The binder covers a patch of loops and strands on the N-terminal domain of bacteriophage lambda replication protein O, where lysines and arginines flank aromatic and aliphatic side chains.

Target sequence: MAYTKIENKILDKILTSNFTKRQLKILLFIIRFSYGLGRKYAVLKKRDFYFTGILPYYVEEELKKLILRGVIKWNPKLGISWINRNLKEWVDKGQKVDLFKG

Starting nanobody: QLQLVETGGGLVKPGGSLRLSCVVSGFTSGDYSDAWVRQAPGKELEWVSDISSENGKTYYADSVKGRFTISTDNAKNTLYLQMSSLKPEDTAVYYCARLVFSEDRIDIYWGQGTQVTVSS

Computed backbone of the complex, before any changes:
Amino acid sequence: MAYTKIENKILDKILTSNFTKRQLKILLFIIRFSYGLGRKYAVLKKRDFYFTGILPYYVEEELKKLILRGVIKWNPKLGISWINRNLKEWVDKGQKVDLFKG
Amino acid sequence: QLQLVETGGGLVKPGGSLRLSCVVSGFTSGDYSDAWVRQAPGKELEWVSDISSENGKTYYADSVKGRFTISTDNAKNTLYLQMSSLKPEDTAVYYCARLVFSEDRIDIYWGQGTQVTVSS
């Protein structure tokens, strides 16, 4: 009965992008506490992410990576985080494009 | 352009009630959320409650759940926070905010705050 509504374009982008297991858990956590509550943002402090089972050090590291890749946005003073819906800004660091192509 | 003004703060005894109002001037196109955020002296900002313009869903911090009620009157462009069973720990400056959504950002518009003091 309870469910989380997310746009298919966001879901498709996640499915076709390279993320580590920890990054996927963080994304799912933000989705659950934003879209899962009928909001476009999640109100989560750093400690709330400990419920994912990810050690605190790795939570901060993976959050920084996701922010730098343009996948999530974050206001640390308010504890607000959200999925960046401008999907063109997402950088897929695991994808090889033409590193050795001439 | 967008202006938010809080009223209704004051001094109240423990167990008492107050109703805060936030009048929003200006137009907001698209989806937004309205929020109450508070800051006690020497403490960090604490998210208290919010309500979505899209679906009317509400959120409450655990510390206020069951005691505070957020609501809106769209005809008056006014956000309310009904506070009941007030405790000394609720003493803070209370700010209203409007979070306006676009595809790549949230713009936050703040009021100037209203003081709530709960003391014997």

All structures and binding effects here are computed, and none has been tested by experiment. Numbering is sequential along each chain, without an antibody scheme. Every change is in the binder, and each candidate is compared with the working design, the best so far.

## Candidate 1

In CDR2, N55 hydrogen-bonds to the backbone of target G38. What does N55Y do?

The rank is about the same, so N55 stays. Tyrosine finds no steady partner, but binder K57 settles against G38, perhaps offsetting the lost bond.

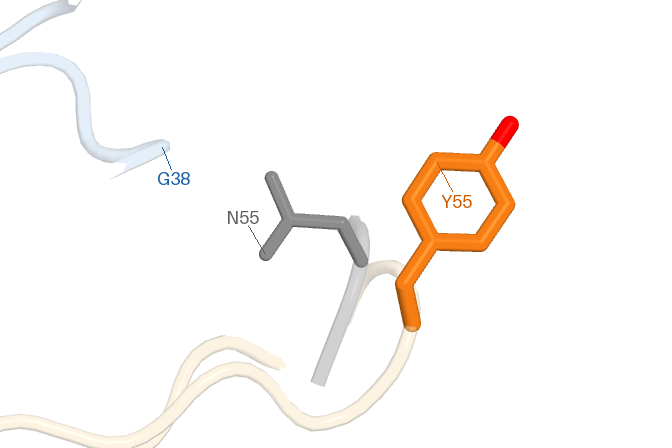
N55Y beside target G38, with the old side chain gray, the new one orange and the target blue. These views use one predicted model apiece and draw its polar contacts as dashes; the text goes by what most predictions agree on, which may be fewer bonds.

## Candidate 2

R105, in CDR3, only grazes target W82. How does R105D fare?

It ranks higher and is carried forward. D105 forms a salt bridge with target K73, and binder Y59 gains hydrogen bonds to the backbone of target L37 and G38. An acid probably suits a spot where arginine faces a like charge.

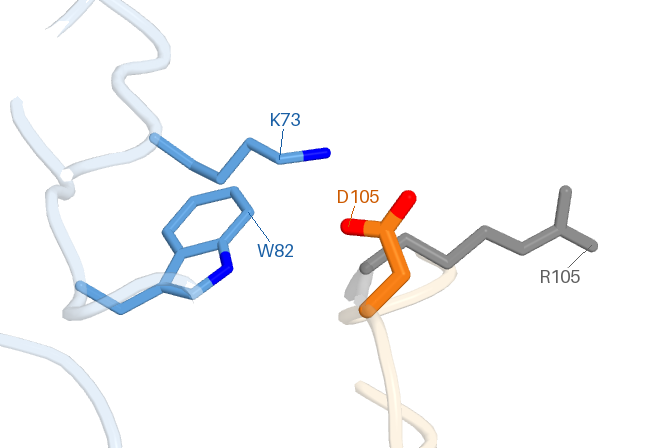
R105D with target K73 and W82.

## Candidate 3

I106, in CDR3, rests against target Y41 and W82. What follows from I106Y?

Predicted binding diminishes sharply, and isoleucine stays. The model cannot place this binder reliably, so there are no contacts to interpret. Tyrosine may be too bulky beside those rings.

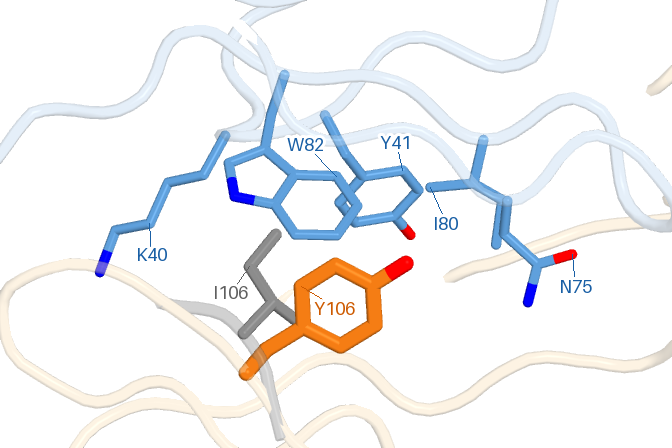
I106Y with target Y41, I80 and W82.

## Candidate 4

E103, in CDR3, makes a backbone hydrogen bond with target R85. Does E103S matter?

The ranking barely moves, and glutamate remains. Serine keeps the bond, as expected of a main-chain contact, though binder Y59 loses its bond to target G38.

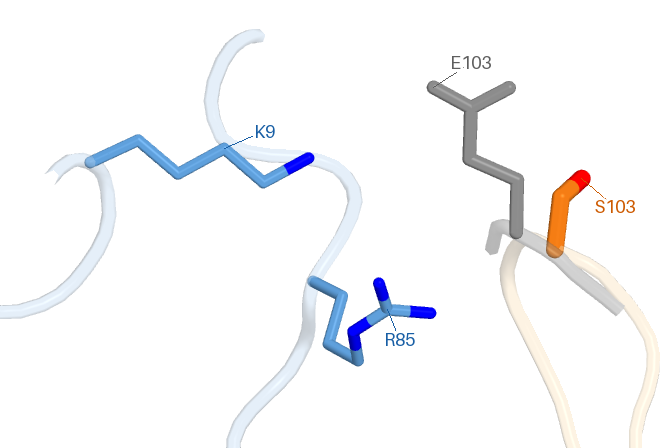
E103S with target K9 and R85.

## Candidate 5

D104, in CDR3, touches and hydrogen-bonds to target N86. Where does D104S rank?

It ranks higher and becomes the working design. S104 hydrogen-bonds to target N86 and E89 and makes a backbone bond with W82. Binder E54 gains a salt bridge to target K40, and binder E103 lies against R85. A small, neutral hydroxyl probably suits the acidic E89 better than another acid does.

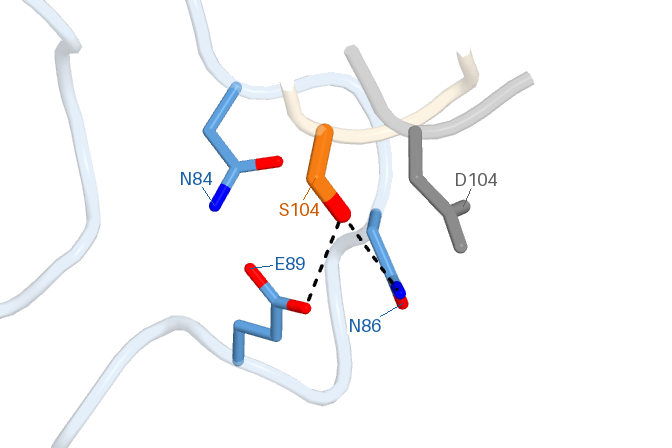
D104S with target N84, N86 and E89.

## Candidate 6

E103 now forms a salt bridge with target K9 and lies along R85 and N86, bonding backbone to backbone. What does E103G do?

Predicted binding is essentially unchanged, and E103 is retained. Glycine holds no steady contact, and binder S104 loses its bonds to target N86 and E89, merely resting on N86. The contacts do not explain this tolerance.

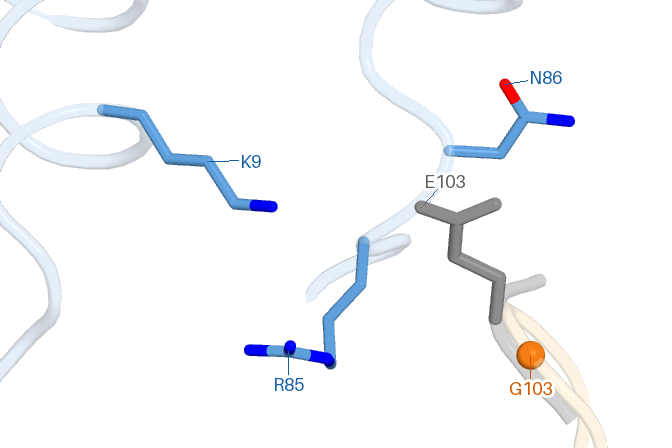
E103G with target K9, R85 and N86.

## Candidate 7

S33, in CDR1, sits against target Y41, while E103 meets target K9, R85 and N86. What about S33I + E103G?

The pair ranks far lower and is dropped. No dependable complex emerges. Since E103G alone is tolerated, S33I is the likely cause, perhaps because its branched side chain crowds Y41.

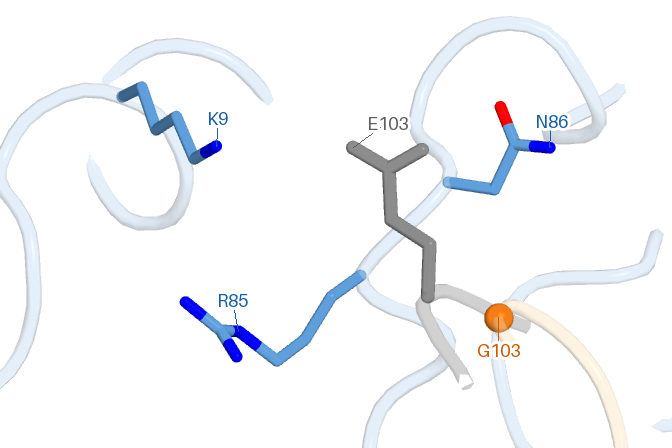
E103G, one change of the pair, with target K9, R85 and N86.

## Candidate 8

D31 in CDR1 forms a salt bridge with target K40, and K57 in CDR2 hydrogen-bonds to the backbone of target L37. How does D31W + K57I compare?

It is predicted to diminish binding and is set aside. Tryptophan leans on K40, while isoleucine only brushes target L37 and G38. Binder E54 loses its salt bridge and Y59 its hydrogen bonds. Lost polar pairing is a plausible cause, though neither change is isolated.

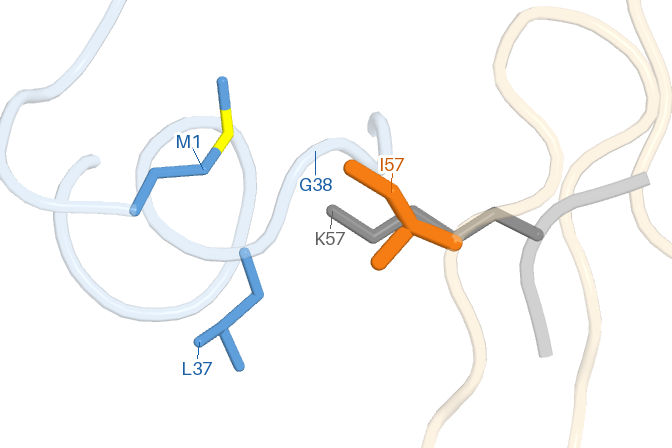
K57I with target M1, L37 and G38.

## Candidate 9

F101, in CDR3, lies against target K40 and Y41. What is the effect of F101K?

This candidate ranks lower, so F101 stays. Lysine hardly reaches K40, and binder Y59 loses its hydrogen bonds, although binder D50 and N55 gain contacts. Removing the ring and placing a positive charge near K40 may both hurt.

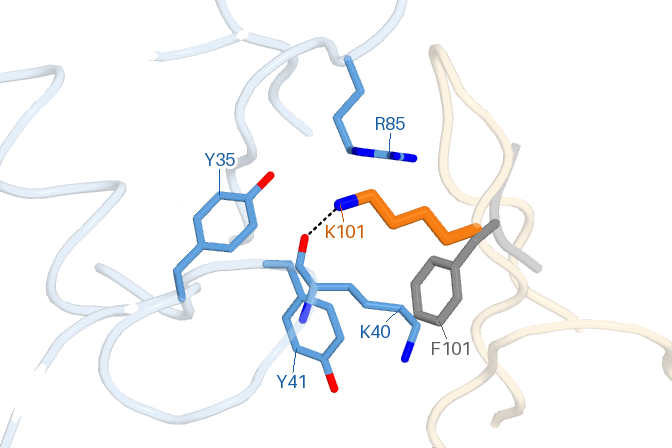
F101K with target Y35, K40, Y41 and R85.

## Candidate 10

E103 contacts target K9, R85 and N86, and S104 bonds to target W82, N86 and E89. What comes of E103Y + S104N?

The pair ranks lower and is not kept. Y103 skims K9 and R85, and N104 rests on N86 without serine's hydrogen bonds. Binder W47 leaves target Y41 and I80, while binder L99 and I108 gain contacts. The larger residues may shift how the binder sits.

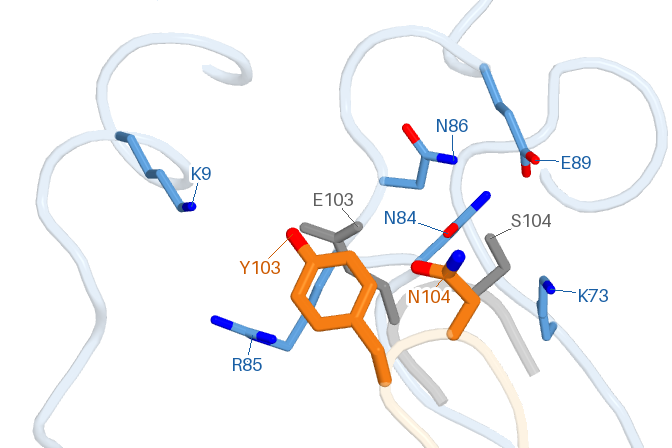
E103Y + S104N with target K9, R85, N86 and E89.

## Candidate 11

Y59, in CDR2, touches target L37 and R39 and bonds to the backbone of L37 and G38. F101 covers target K40 and Y41. How does Y59Q + F101E fare?

It is predicted to boost binding, and both changes are carried forward. Q59 keeps the contact and bond with L37, and E101 forms a salt bridge with K40 as binder D31 loses its own. Binder N55 regains its bond to G38. Either a better fit at L37 or charge pairing could contribute, and this candidate cannot separate them.

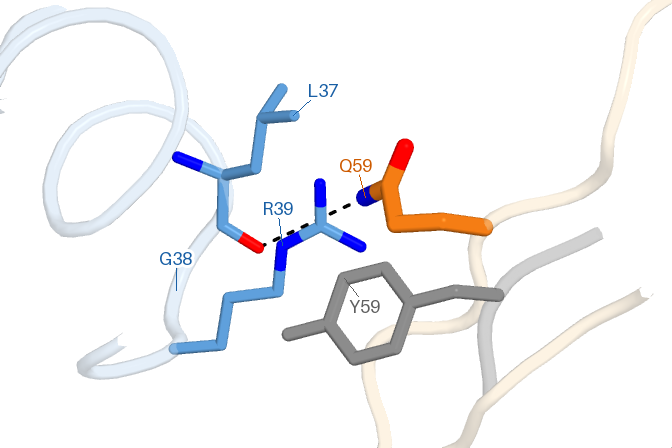
Y59Q with target L37, G38 and R39.

## Candidate 12

E103 bonds to the backbone of target R85 and N86, and S104 to target W82, N86 and E89. Where does E103D + S104Q land?

It ranks lower, leaving the working design as it is. D103 gains a salt bridge with R85, but Q104 only rests on N86. Losing serine's bonds may outweigh the gain, though the changes are not separated.

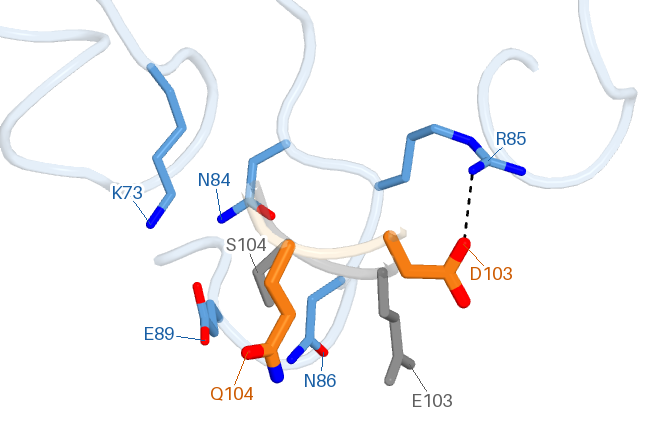
E103D + S104Q with target R85, N86 and E89.

## Candidate 13

Q59 touches target L37 and hydrogen-bonds to its backbone. What happens with Q59Y?

The candidate ranks far lower, so glutamine stays. Tyrosine still touches L37 but makes no hydrogen bond. This isolates position 59: with E101 present, glutamine is strongly favored, perhaps because its flexible amide can reach the backbone where the rigid ring no longer does.

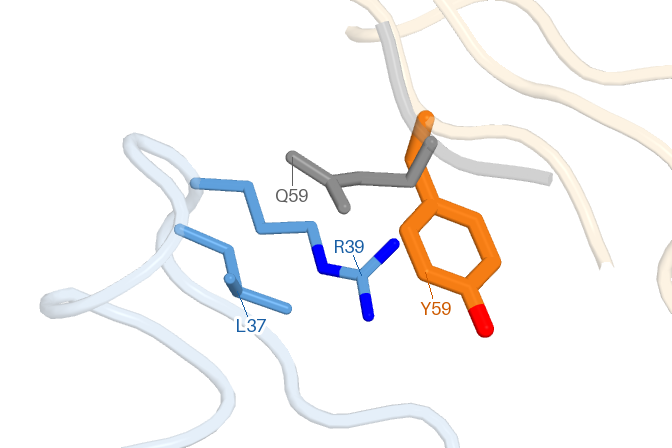
Q59Y with target L37 and R39.

## Candidate 14

S104 still bonds to target W82, N86 and E89. What does S104W do?

It is predicted to diminish binding greatly and is discarded. Tryptophan lies on target R85 and N86 without serine's bonds. Binder E103 and D105 gain hydrogen bonds, but E54, N55 and Q59 in CDR2 lose their polar contacts, suggesting that the bulk displaces the binder.

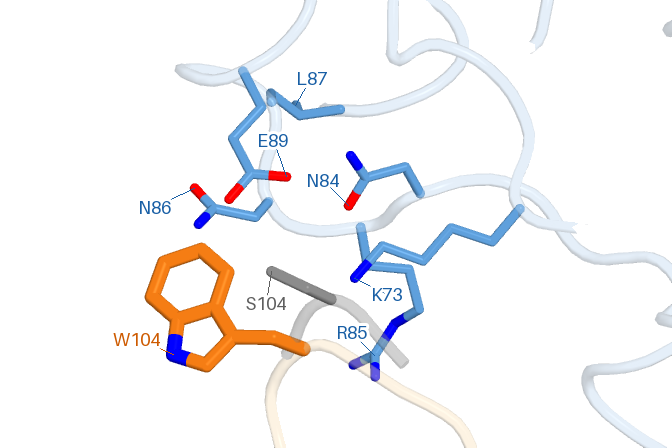
S104W with target R85, N86 and E89.

## Candidate 15

I108, in CDR3, lightly brushes target N75, L78 and I80. How does I108V compare?

The two rank about level, and I108 remains. Valine nestles against L78, so either aliphatic side chain seems adequate here.

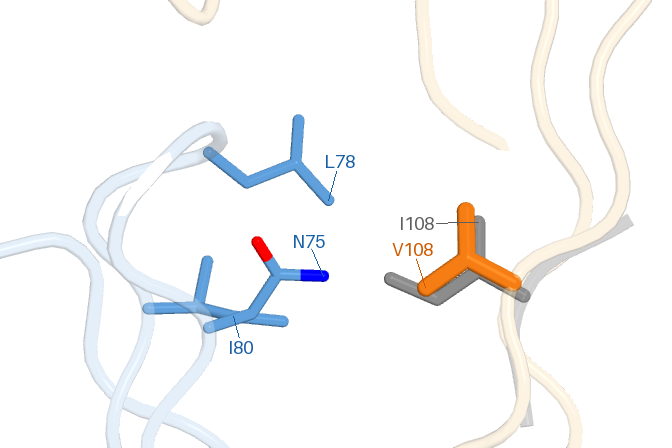
I108V with target N75, L78 and I80.

## Candidate 16

E101 forms a salt bridge with target K40, and its neighbor S102 has a backbone bond with target R85. What results from E101L + S102T?

Predicted binding holds about steady, and the pair is not adopted. L101 only grazes K40, as T102 does R85. The salt bridge appears dispensable, possibly because binder E54 also pairs with K40.

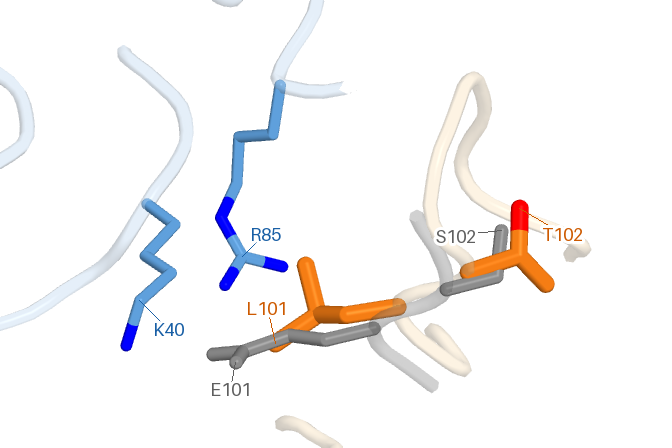
E101L + S102T with target K40 and R85.

## Candidate 17

L99, in CDR3, rests on target Y41. Does L99F alter the ranking?

There is no appreciable difference, so leucine stays. Phenylalanine keeps the Y41 contact and also reaches target I80, suggesting room for a ring but little reward for it.

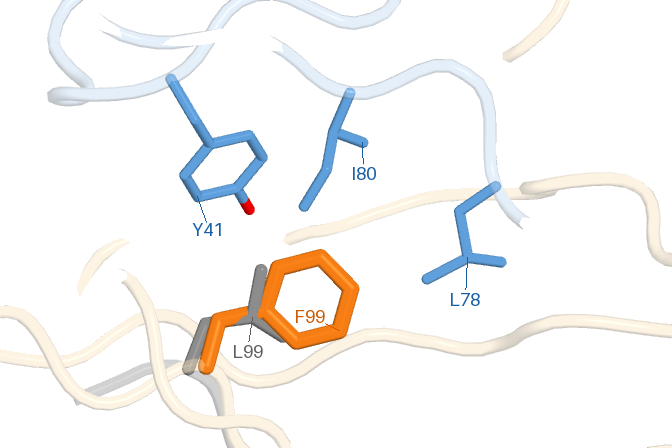
L99F with target Y41, L78 and I80.

The best design overall carries Y59Q + F101E + D104S + R105D. It ranks far higher than the start, with moderate confidence in its predicted interface.

Final sequence: QLQLVETGGGLVKPGGSLRLSCVVSGFTSGDYSDAWVRQAPGKELEWVSDISSENGKTQYADSVKGRFTISTDNAKNTLYLQMSSLKPEDTAVYYCARLVESESDIDIYWGQGTQVTVSS

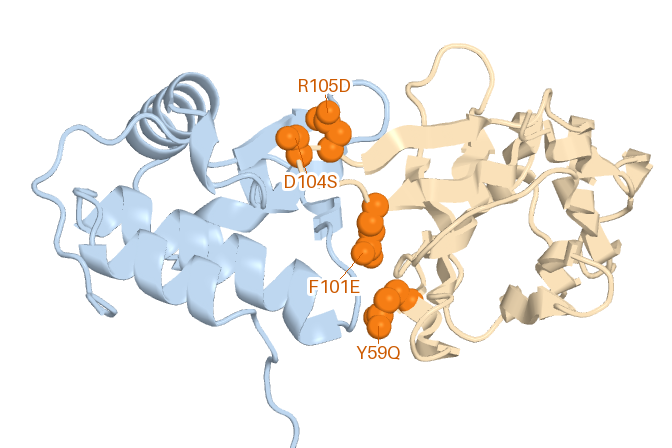
The final complex, with the target pale blue, the binder pale orange and side chains that differ from the start as orange spheres.

Against this target, the predictions favor an acid at binder position 105 facing target K73, a small hydrogen-bonding serine at 104 beside target N86 and E89, and, at least alongside E101, glutamine at 59 against the backbone of target L37. The binder's acidic D50 and E54 meet target R39 and K40, while its S33, L99 and I106 cover target Y41 and W82.

Binder positions 55, 99, 103 and 108 tolerate the single changes tried, without predicted gain. The predictions disfavor added bulk at 104, 106 and probably 33, lysine at 101 near target K40, and replacing the charged residues at 31 and 57 together with hydrophobic ones.